# Designing a nanobody against an ArsR family transcriptional regulator from Methylobacteriaceae

Target sequence: MISNEPQSIVAAIMAKHRALVVLRLLNDEEANGSINEAVLSDLLDTQALGCSRARLHACLRFLEQSALITTTLVGELVVAHVTREGNEVACGRVGAPGVQPFTPSCLY

Starting nanobody, numbered sequentially along the chain: QVQLVESGGGLVQAGGSLRLSCAASGSTIRNSDMGWYRQAPGKQRELVAAITFWGSKFYADSVKGRFTISRDNAKNTVYLQMNSLKPGDTAVYYCNLEEFVGFDVYEYWGQGTQVTVSS

Computed backbone of the complex, before any changes:
């Protein structure tokens, strides 16, 4: 990706949706609050929110800095863990800067 | 302005070792993913090794067990230790930095350093 150009409106909107979907995926009962980066990448692909590994890492770093997730390493894979606040954002009970708000019409 | 300067390349006999360094300026590598790529004549540039913001590491299958990537955030430098070198490792090696600012990723490349492995 060319990093020295202004980000497109499409990229900015997609980034907010990706952040929400990551939190919603972590909040799914099958995930039990934790998903590794490889599985997150695959799941995002199924919803047309796929991105480069670098953009996924930027997303996870941002969510961690916002205290919406924590991360651990299992082998060489980053594993994301939703926090209590991340759960609240995923369910739409509170908003968070940079995260698309969850609404009743959202299919995530 | 972000600049990446590679060093440590050269001519080495097969089975030998080299250590590449990539010194960054104008950005802290602490908030970045870093990697080494290589390009042999007539071939596409390929990822050799990467180290993430969290410290996890990835290697191309062709170099696993022989190459080790590491970073020193205090020196703002990433390294590639290359052992058991083979003629097929001959290439220009490029340092890559992917800086995270919010959700945005800014990508930078070094000028490259030549590694030549003689048989």
């Amino acid at each position: 990706m060319i990093s020295n150009e202004p980000q497109s409106i499409v990229a900015a909107i997609m980034a907010k949706h990706r952040a929400l979907v990551v939190l919603r995926l972590l909040n799914d009962e099958e995930a039990n609050g934790s998903i590794n980066e490889a599985v997150l990448s695959d799941l995002l692909d199924t919803q047309a929110l796929g991105c480069s590994r670098a953009r996924l890492h930027a997303c996870l770093r941002f969510l961690e800095q916002s205290a919406l997730i924590t991360t651990t390493l299992v082998g060489e894979l980053v594993v994301a863990h939703v926090t209590r606040e991340g759960n609240e954002v995923a369910c739409g009970r509170v908003g968070a800067p940079g995260v698309q708000p969850f609404t009743p019409s959202c299919l995530y | 302005q972000v600049q990446l300067v590679e060093s440590g390349g050269g001519l080495v006999q097969a089975g030998g070792s080299l250590r590449l360094s990539c010194a960054a300026s104008g950005s802290t590598i602490r908030n970045s993913d870093m990697g080494w790529y290589r390009q042999a004549p007539g071939k596409q540039r390929e990822l050799v090794a990467a180290i993430t913001f969290w410290g996890s590491k990835f290697y191309a299958d062709s170099v696993k067990g022989r190459f080790t990537i590491s970073r020193d955030n205090a020196k703002n430098t990433v390294y590639l230790q290359m052992n058991s070198l083979k003629p097929g490792d001959t290439a220009v090696y490029y340092c890559n930095l992917e800086e995270f600012v919010g959700f945005d990723v800014y990508e930078y490349w070094g000028q490259g350093t030549q590694v030549t492995v003689s048989s």

All structures and binding outcomes here come from computation, and none has been measured.

## Step 1: T52I and S56K

What happens when CDR2 takes an isoleucine and a lysine? Predicted binding is far weaker than for the starting design, which remains the current lead.

Originally, binder T52 rests against target H57, while binder S56 touches target L73 and E76 and hydrogen-bonds to the E76 backbone. The variant has no reliable pose. Lysine may be too long for serine's space, but the paired swaps cannot be judged separately.

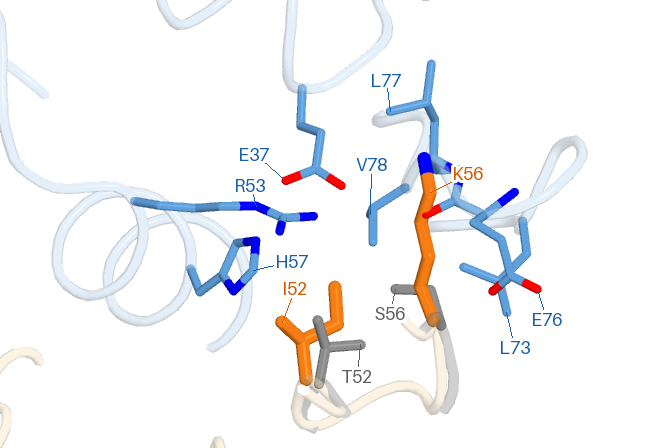
S56K and T52I are laid onto the earlier pose near target H57, L73 and E76, with old side chains gray, new ones orange and target residues blue. Throughout, dashed lines are the polar contacts of just the one model drawn; the text goes by what most predictions agree on, which may be fewer bonds.

## Step 2: W54L and E98M

How do leucine in CDR2 and methionine in CDR3 fare? The pair is expected to hurt binding badly and is dropped.

Binder W54 lies across target H57, L60, T71 and V78 and hydrogen-bonds to E64 and T71, whereas binder E98 only grazes target A54. The variant cannot be placed with confidence. Leucine lacks both the broad ring and its hydrogen-bond donor, making W54L the likelier cause.

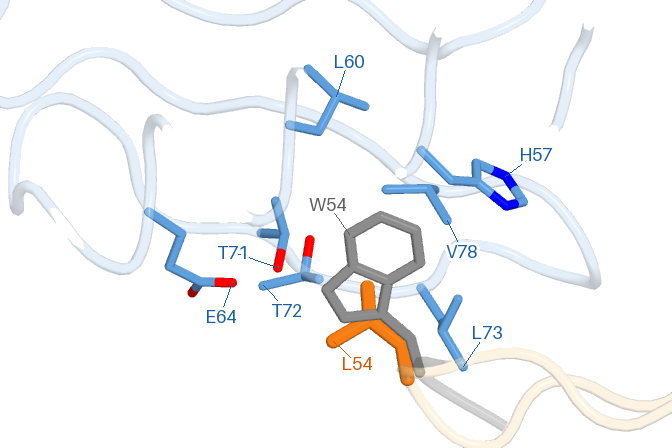
W54L is shown with target H57, L60, E64, T71 and V78.

## Step 3: K57T and E98H

What about threonine in CDR2 with histidine in CDR3? This is a predicted loss, so the current lead stands.

Binder K57 hydrogen-bonds to target E76 through its backbone, which threonine could also do, and binder E98 has little contact to lose. With no dependable pose for the variant, the contacts leave the loss unexplained.

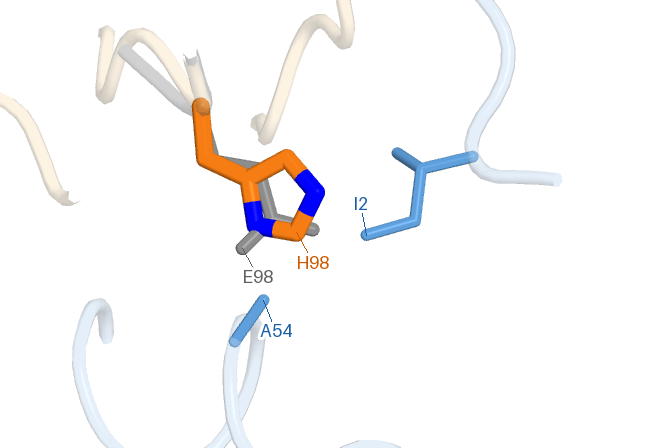
E98H is shown with target I2 and A54.

## Step 4: W54Y and E98W

What do tyrosine in CDR2 and tryptophan in CDR3 do together? They score far below the current lead and are set aside.

Again, no trustworthy pose emerges. Tyrosine is aromatic, but it may not reproduce binder W54's reach from target H57 to V78, or its hydrogen bonds. The added bulk at binder position 98 could also contribute.

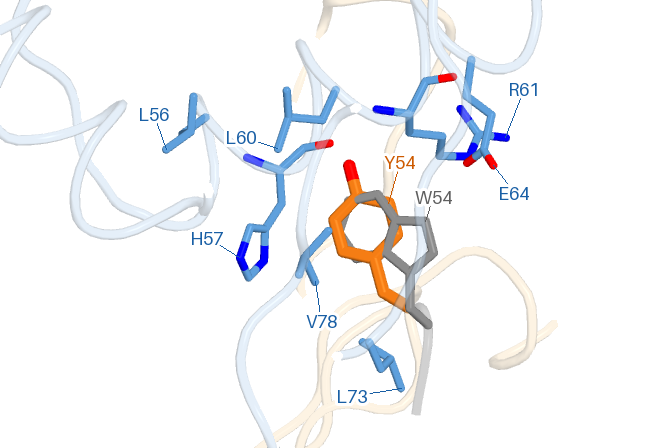
W54Y is laid onto the earlier pose beside target H57, L60, E64 and V78.

## Step 5: D33G and Y108I

How does glycine in CDR1 combine with isoleucine in CDR3? The swaps are predicted to weaken binding sharply, and neither is kept.

Binder D33 sits against target H57 and hydrogen-bonds to it, while binder Y108 just brushes target S3 and N4. The variant's position is uncertain, but glycine has no side chain to offer the histidine, a plausible source of the loss.

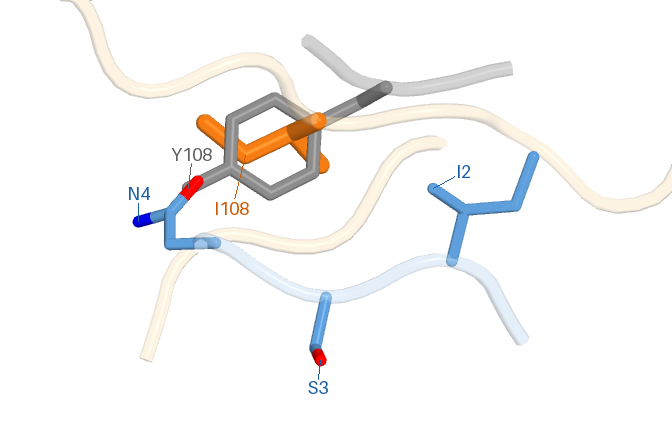
Y108I is shown with target I2, S3 and N4.

## Step 6: T52I and K57T

What if these earlier CDR2 swaps are paired? Predicted binding is stronger, and the variant becomes the current lead.

Binder I52 touches target H57 as threonine did, perhaps offering the ring a better nonpolar surface. Binder T57 loses the backbone hydrogen bond to target E76, and binder S56 packs less against that glutamate. The contacts do not clearly explain the gain. In hindsight, S56K and E98H may have caused the losses in steps 1 and 3, unless the present swaps help only together.

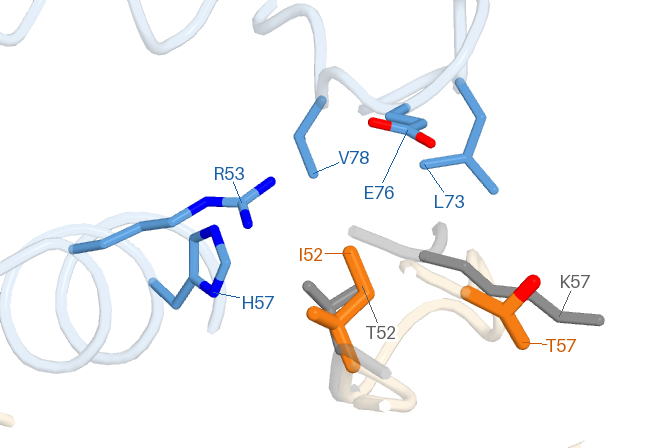
T52I and K57T are shown with target R53, H57, L73 and E76.

## Step 7: F103L

What does leucine do in place of this CDR3 phenylalanine? It brings a large predicted gain and joins the current lead.

Binder F103 contacts target A15, A19, C59, F62 and G98. Leucine keeps these apart from A19 and adds K16, while binder Y106 loses its contact with target N4. This lone swap earns the credit. A smaller, branched side chain probably fits the mostly nonpolar pocket between helices better than a rigid ring.

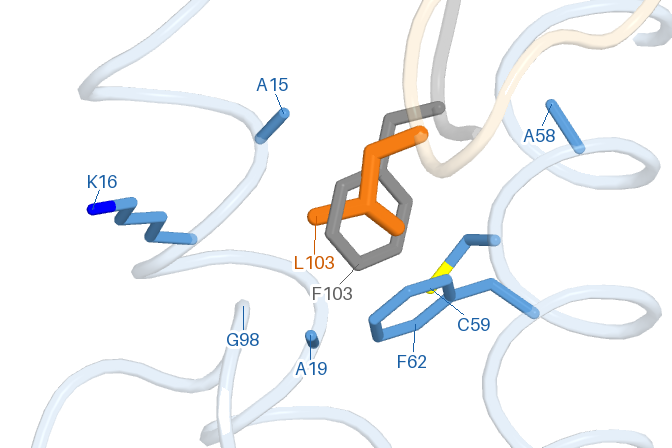
F103L is shown among target A15, K16, A19, C59, F62 and G98.

## Step 8: D33Y and G102Y

What comes of a tyrosine in both CDR1 and CDR3? Predicted binding is much weaker, leaving the current lead in place.

Binder D33 bonds to target H57, and binder G102 skims target A58, R61 and F62. No convincing pose is found. Losing the aspartate could be responsible, as could crowding the target helix with a ring where glycine sat.

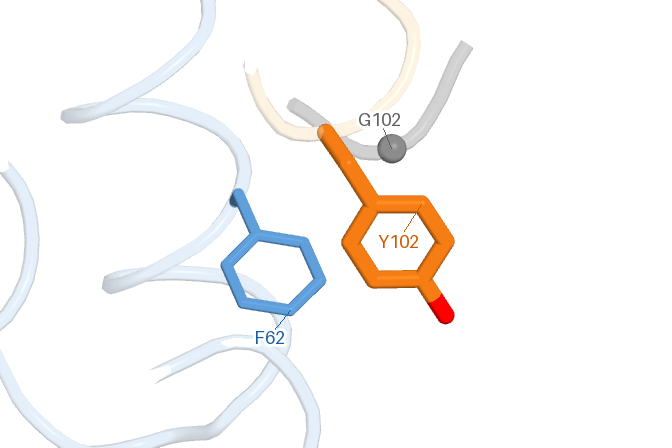
G102Y is laid onto the earlier pose next to target F62.

## Step 9: E107D

Does shortening this CDR3 acid matter? Predicted binding is about the same, and the swap is not carried forward.

Binder E107 makes only glancing contact with target S3, and aspartate does the same with N4. With the charge preserved and so little contact, length seems unimportant here.

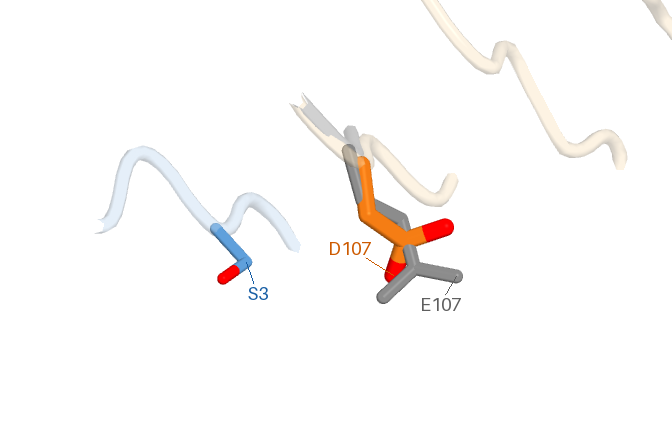
E107D is shown beside target S3.

## Step 10: D33W and F53Y

How do tryptophan in CDR1 and tyrosine in CDR2 perform? They score below the current lead and are discarded.

Binder W33 spreads over target R53, A54 and H57 but lacks aspartate's hydrogen bond to H57. Binder Y53 leans on target R61, as phenylalanine did. Binder S56 also loses its bond to the target E76 backbone, and binder V105 its contact with target A54. The extra packing apparently cannot repay these losses.

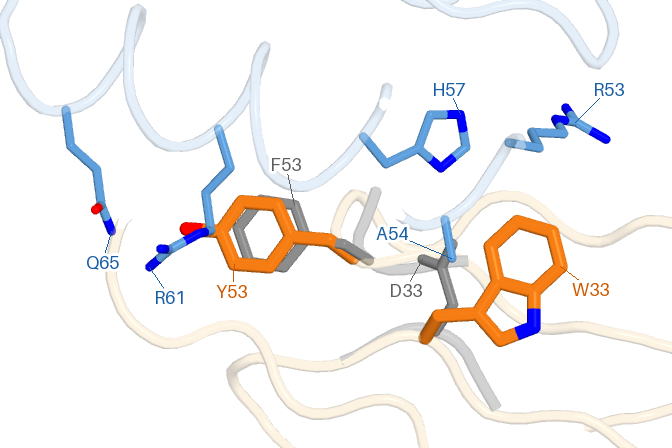
D33W and F53Y are shown with target R53, A54, H57 and R61.

## Step 11: F58Y and Y108V

What follows from adding a hydroxyl in CDR2 and removing a ring in CDR3? Predicted binding hardly changes, so the current lead stays.

Binder F58 packs against target R53 and E76, while tyrosine merely grazes E76. Binder Y108 now contacts target I2 and N4 and hydrogen-bonds to N4, which valine only brushes. These contacts appear dispensable.

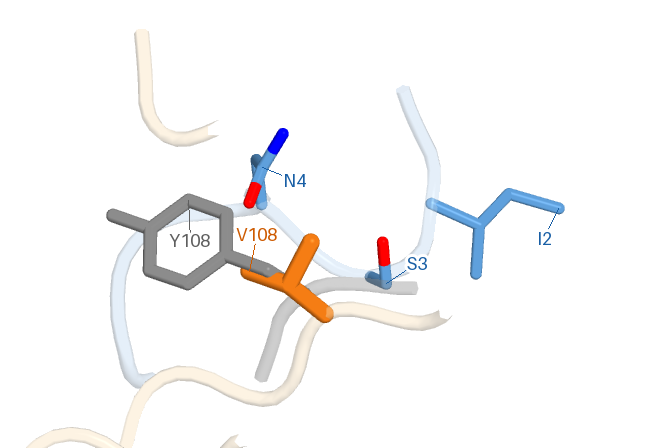
Y108V is shown with target I2, S3 and N4.

## Step 12: D33F and L103Y

What is the effect of new aromatic rings in CDR1 and CDR3? A large predicted loss follows, and both swaps are dropped.

The variant has no settled pose. Phenylalanine cannot supply binder D33's hydrogen bond to target H57. Tyrosine puts a ring, now with a polar tip, where binder L103 nestles among target A15, C59 and F62. Either could account for the result.

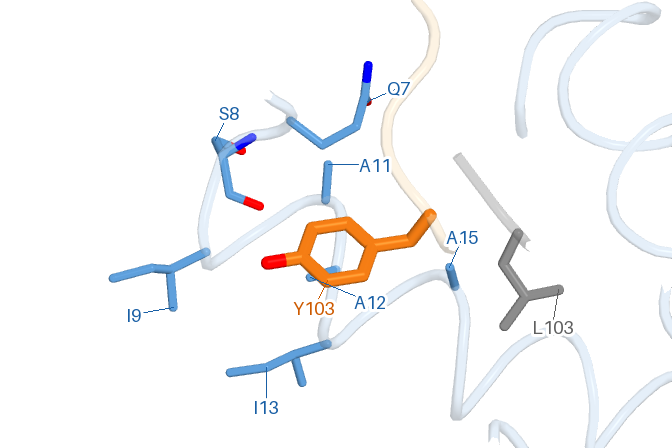
L103Y is laid onto the earlier pose near target A11, A12 and A15.

## Step 13: S56A and F58K

How does CDR2 respond to an alanine and a lysine? The pair is predicted to strengthen binding, and both enter the current lead.

Binder A56 keeps serine's contacts with target L73 and E76 but gives up the hydrogen bond. Binder K58 retains phenylalanine's contact with target E76 and leaves R53. Elsewhere, binder D104 gains a hydrogen bond to target Q7. Alanine may suit the nonpolar L73, and lysine's charge may complement E76, though no salt bridge is seen. Neither swap can be credited alone.

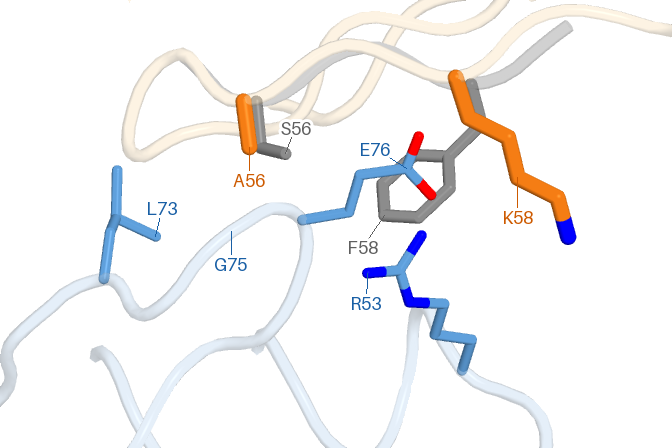
S56A and F58K are shown with target R53, L73, G75 and E76.

## Step 14: I29V and N31D

What do valine and aspartate do in CDR1? They score about level with the current lead and are not adopted.

Binder position 29 has no lasting target contact with either side chain. Binder N31 packs against and hydrogen-bonds to target R61, which aspartate scarcely reaches. Binder D33 and L103 lose packing on target H57 and K16, respectively, while binder T57 gains a backbone bond to target E76. These shifts may offset one another.

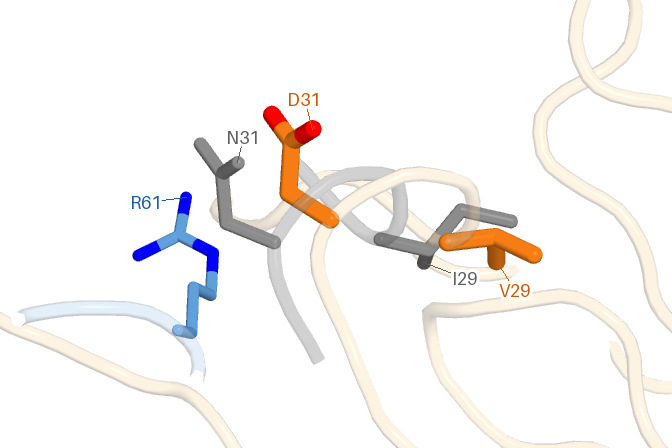
N31D and I29V are shown with target R61.

## Step 15: N31D and E107D

What if the two aspartate swaps are combined? Predicted binding is essentially unchanged, and the current lead holds.

This time binder D31 replaces asparagine's hydrogen bond with a salt bridge to target R61. Binder D107 settles against target I2, which glutamate only grazed. However, binder W54 loses its bond to target E64, and binder L103 its contact with target K16. A new salt bridge need not bring a net predicted gain.

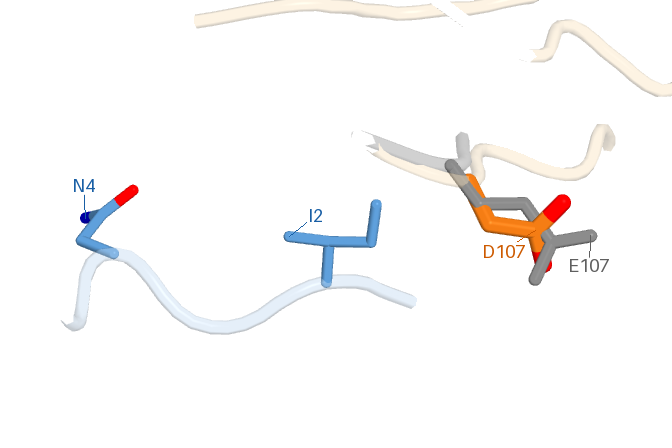
E107D is shown with target I2 and N4.

## Step 16: F53Y and W54S

How do tyrosine and serine fare side by side in CDR2? Predicted binding falls steeply, so neither is retained.

Binder Y53 keeps phenylalanine's contact with target R61 and adds H57. Binder W54 covers target H57, L60, R61, T71, L73 and V78, but serine reaches only L73 and loses the hydrogen bonds to E64 and T71. Binder L103 and Y108 also lose contact with target K16 and N4, respectively. Removing the tryptophan is the probable cause, consistent with steps 2 and 4.

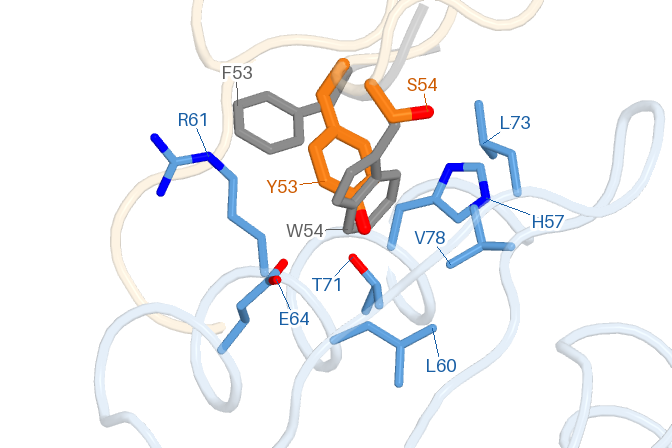
W54S and F53Y are shown with target H57, L60, R61, E64, T71 and L73.

## The resulting design

The best design comes from step 13 and carries T52I, S56A, K57T, F58K and F103L. Its predicted binding is far stronger than the starting design's, and its interface is modelled with confidence.

Final sequence: QVQLVESGGGLVQAGGSLRLSCAASGSTIRNSDMGWYRQAPGKQRELVAAIIFWGATKYADSVKGRFTISRDNAKNTVYLQMNSLKPGDTAVYYCNLEEFVGLDVYEYWGQGTQVTVSS

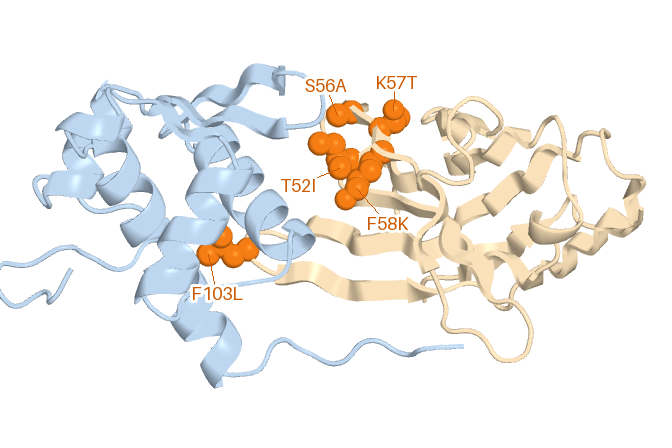
The final complex is shown with the target pale blue, the binder pale orange and the side chains that differ from the start as orange spheres.

## What this target wants from a binder

The predictions favor close coverage of the target helix bearing H57 and R61, supplied by binder N31, D33, I52, F53, W54 and F100. They favor keeping tryptophan at binder position 54, bridging that helix and the neighboring strands, and aspartate at 33, bonding to target H57. Every variant replacing either shows a predicted loss, although each also carries another swap.

The clearest preference is for leucine over an aromatic ring at binder position 103, in the pocket around target A15, C59 and F62. Near target L73 and E76, the favored design has a small alanine at binder position 56 and lysine at 58, with I52 and T57 nearby. The support for these comes from paired swaps.

The predictions argue, more tentatively, against lysine at binder position 56, a ring at 102 and replacing E98. The swaps tried at binder positions 29, 31, 107 and 108 offer no predicted gain, even when they add a salt bridge.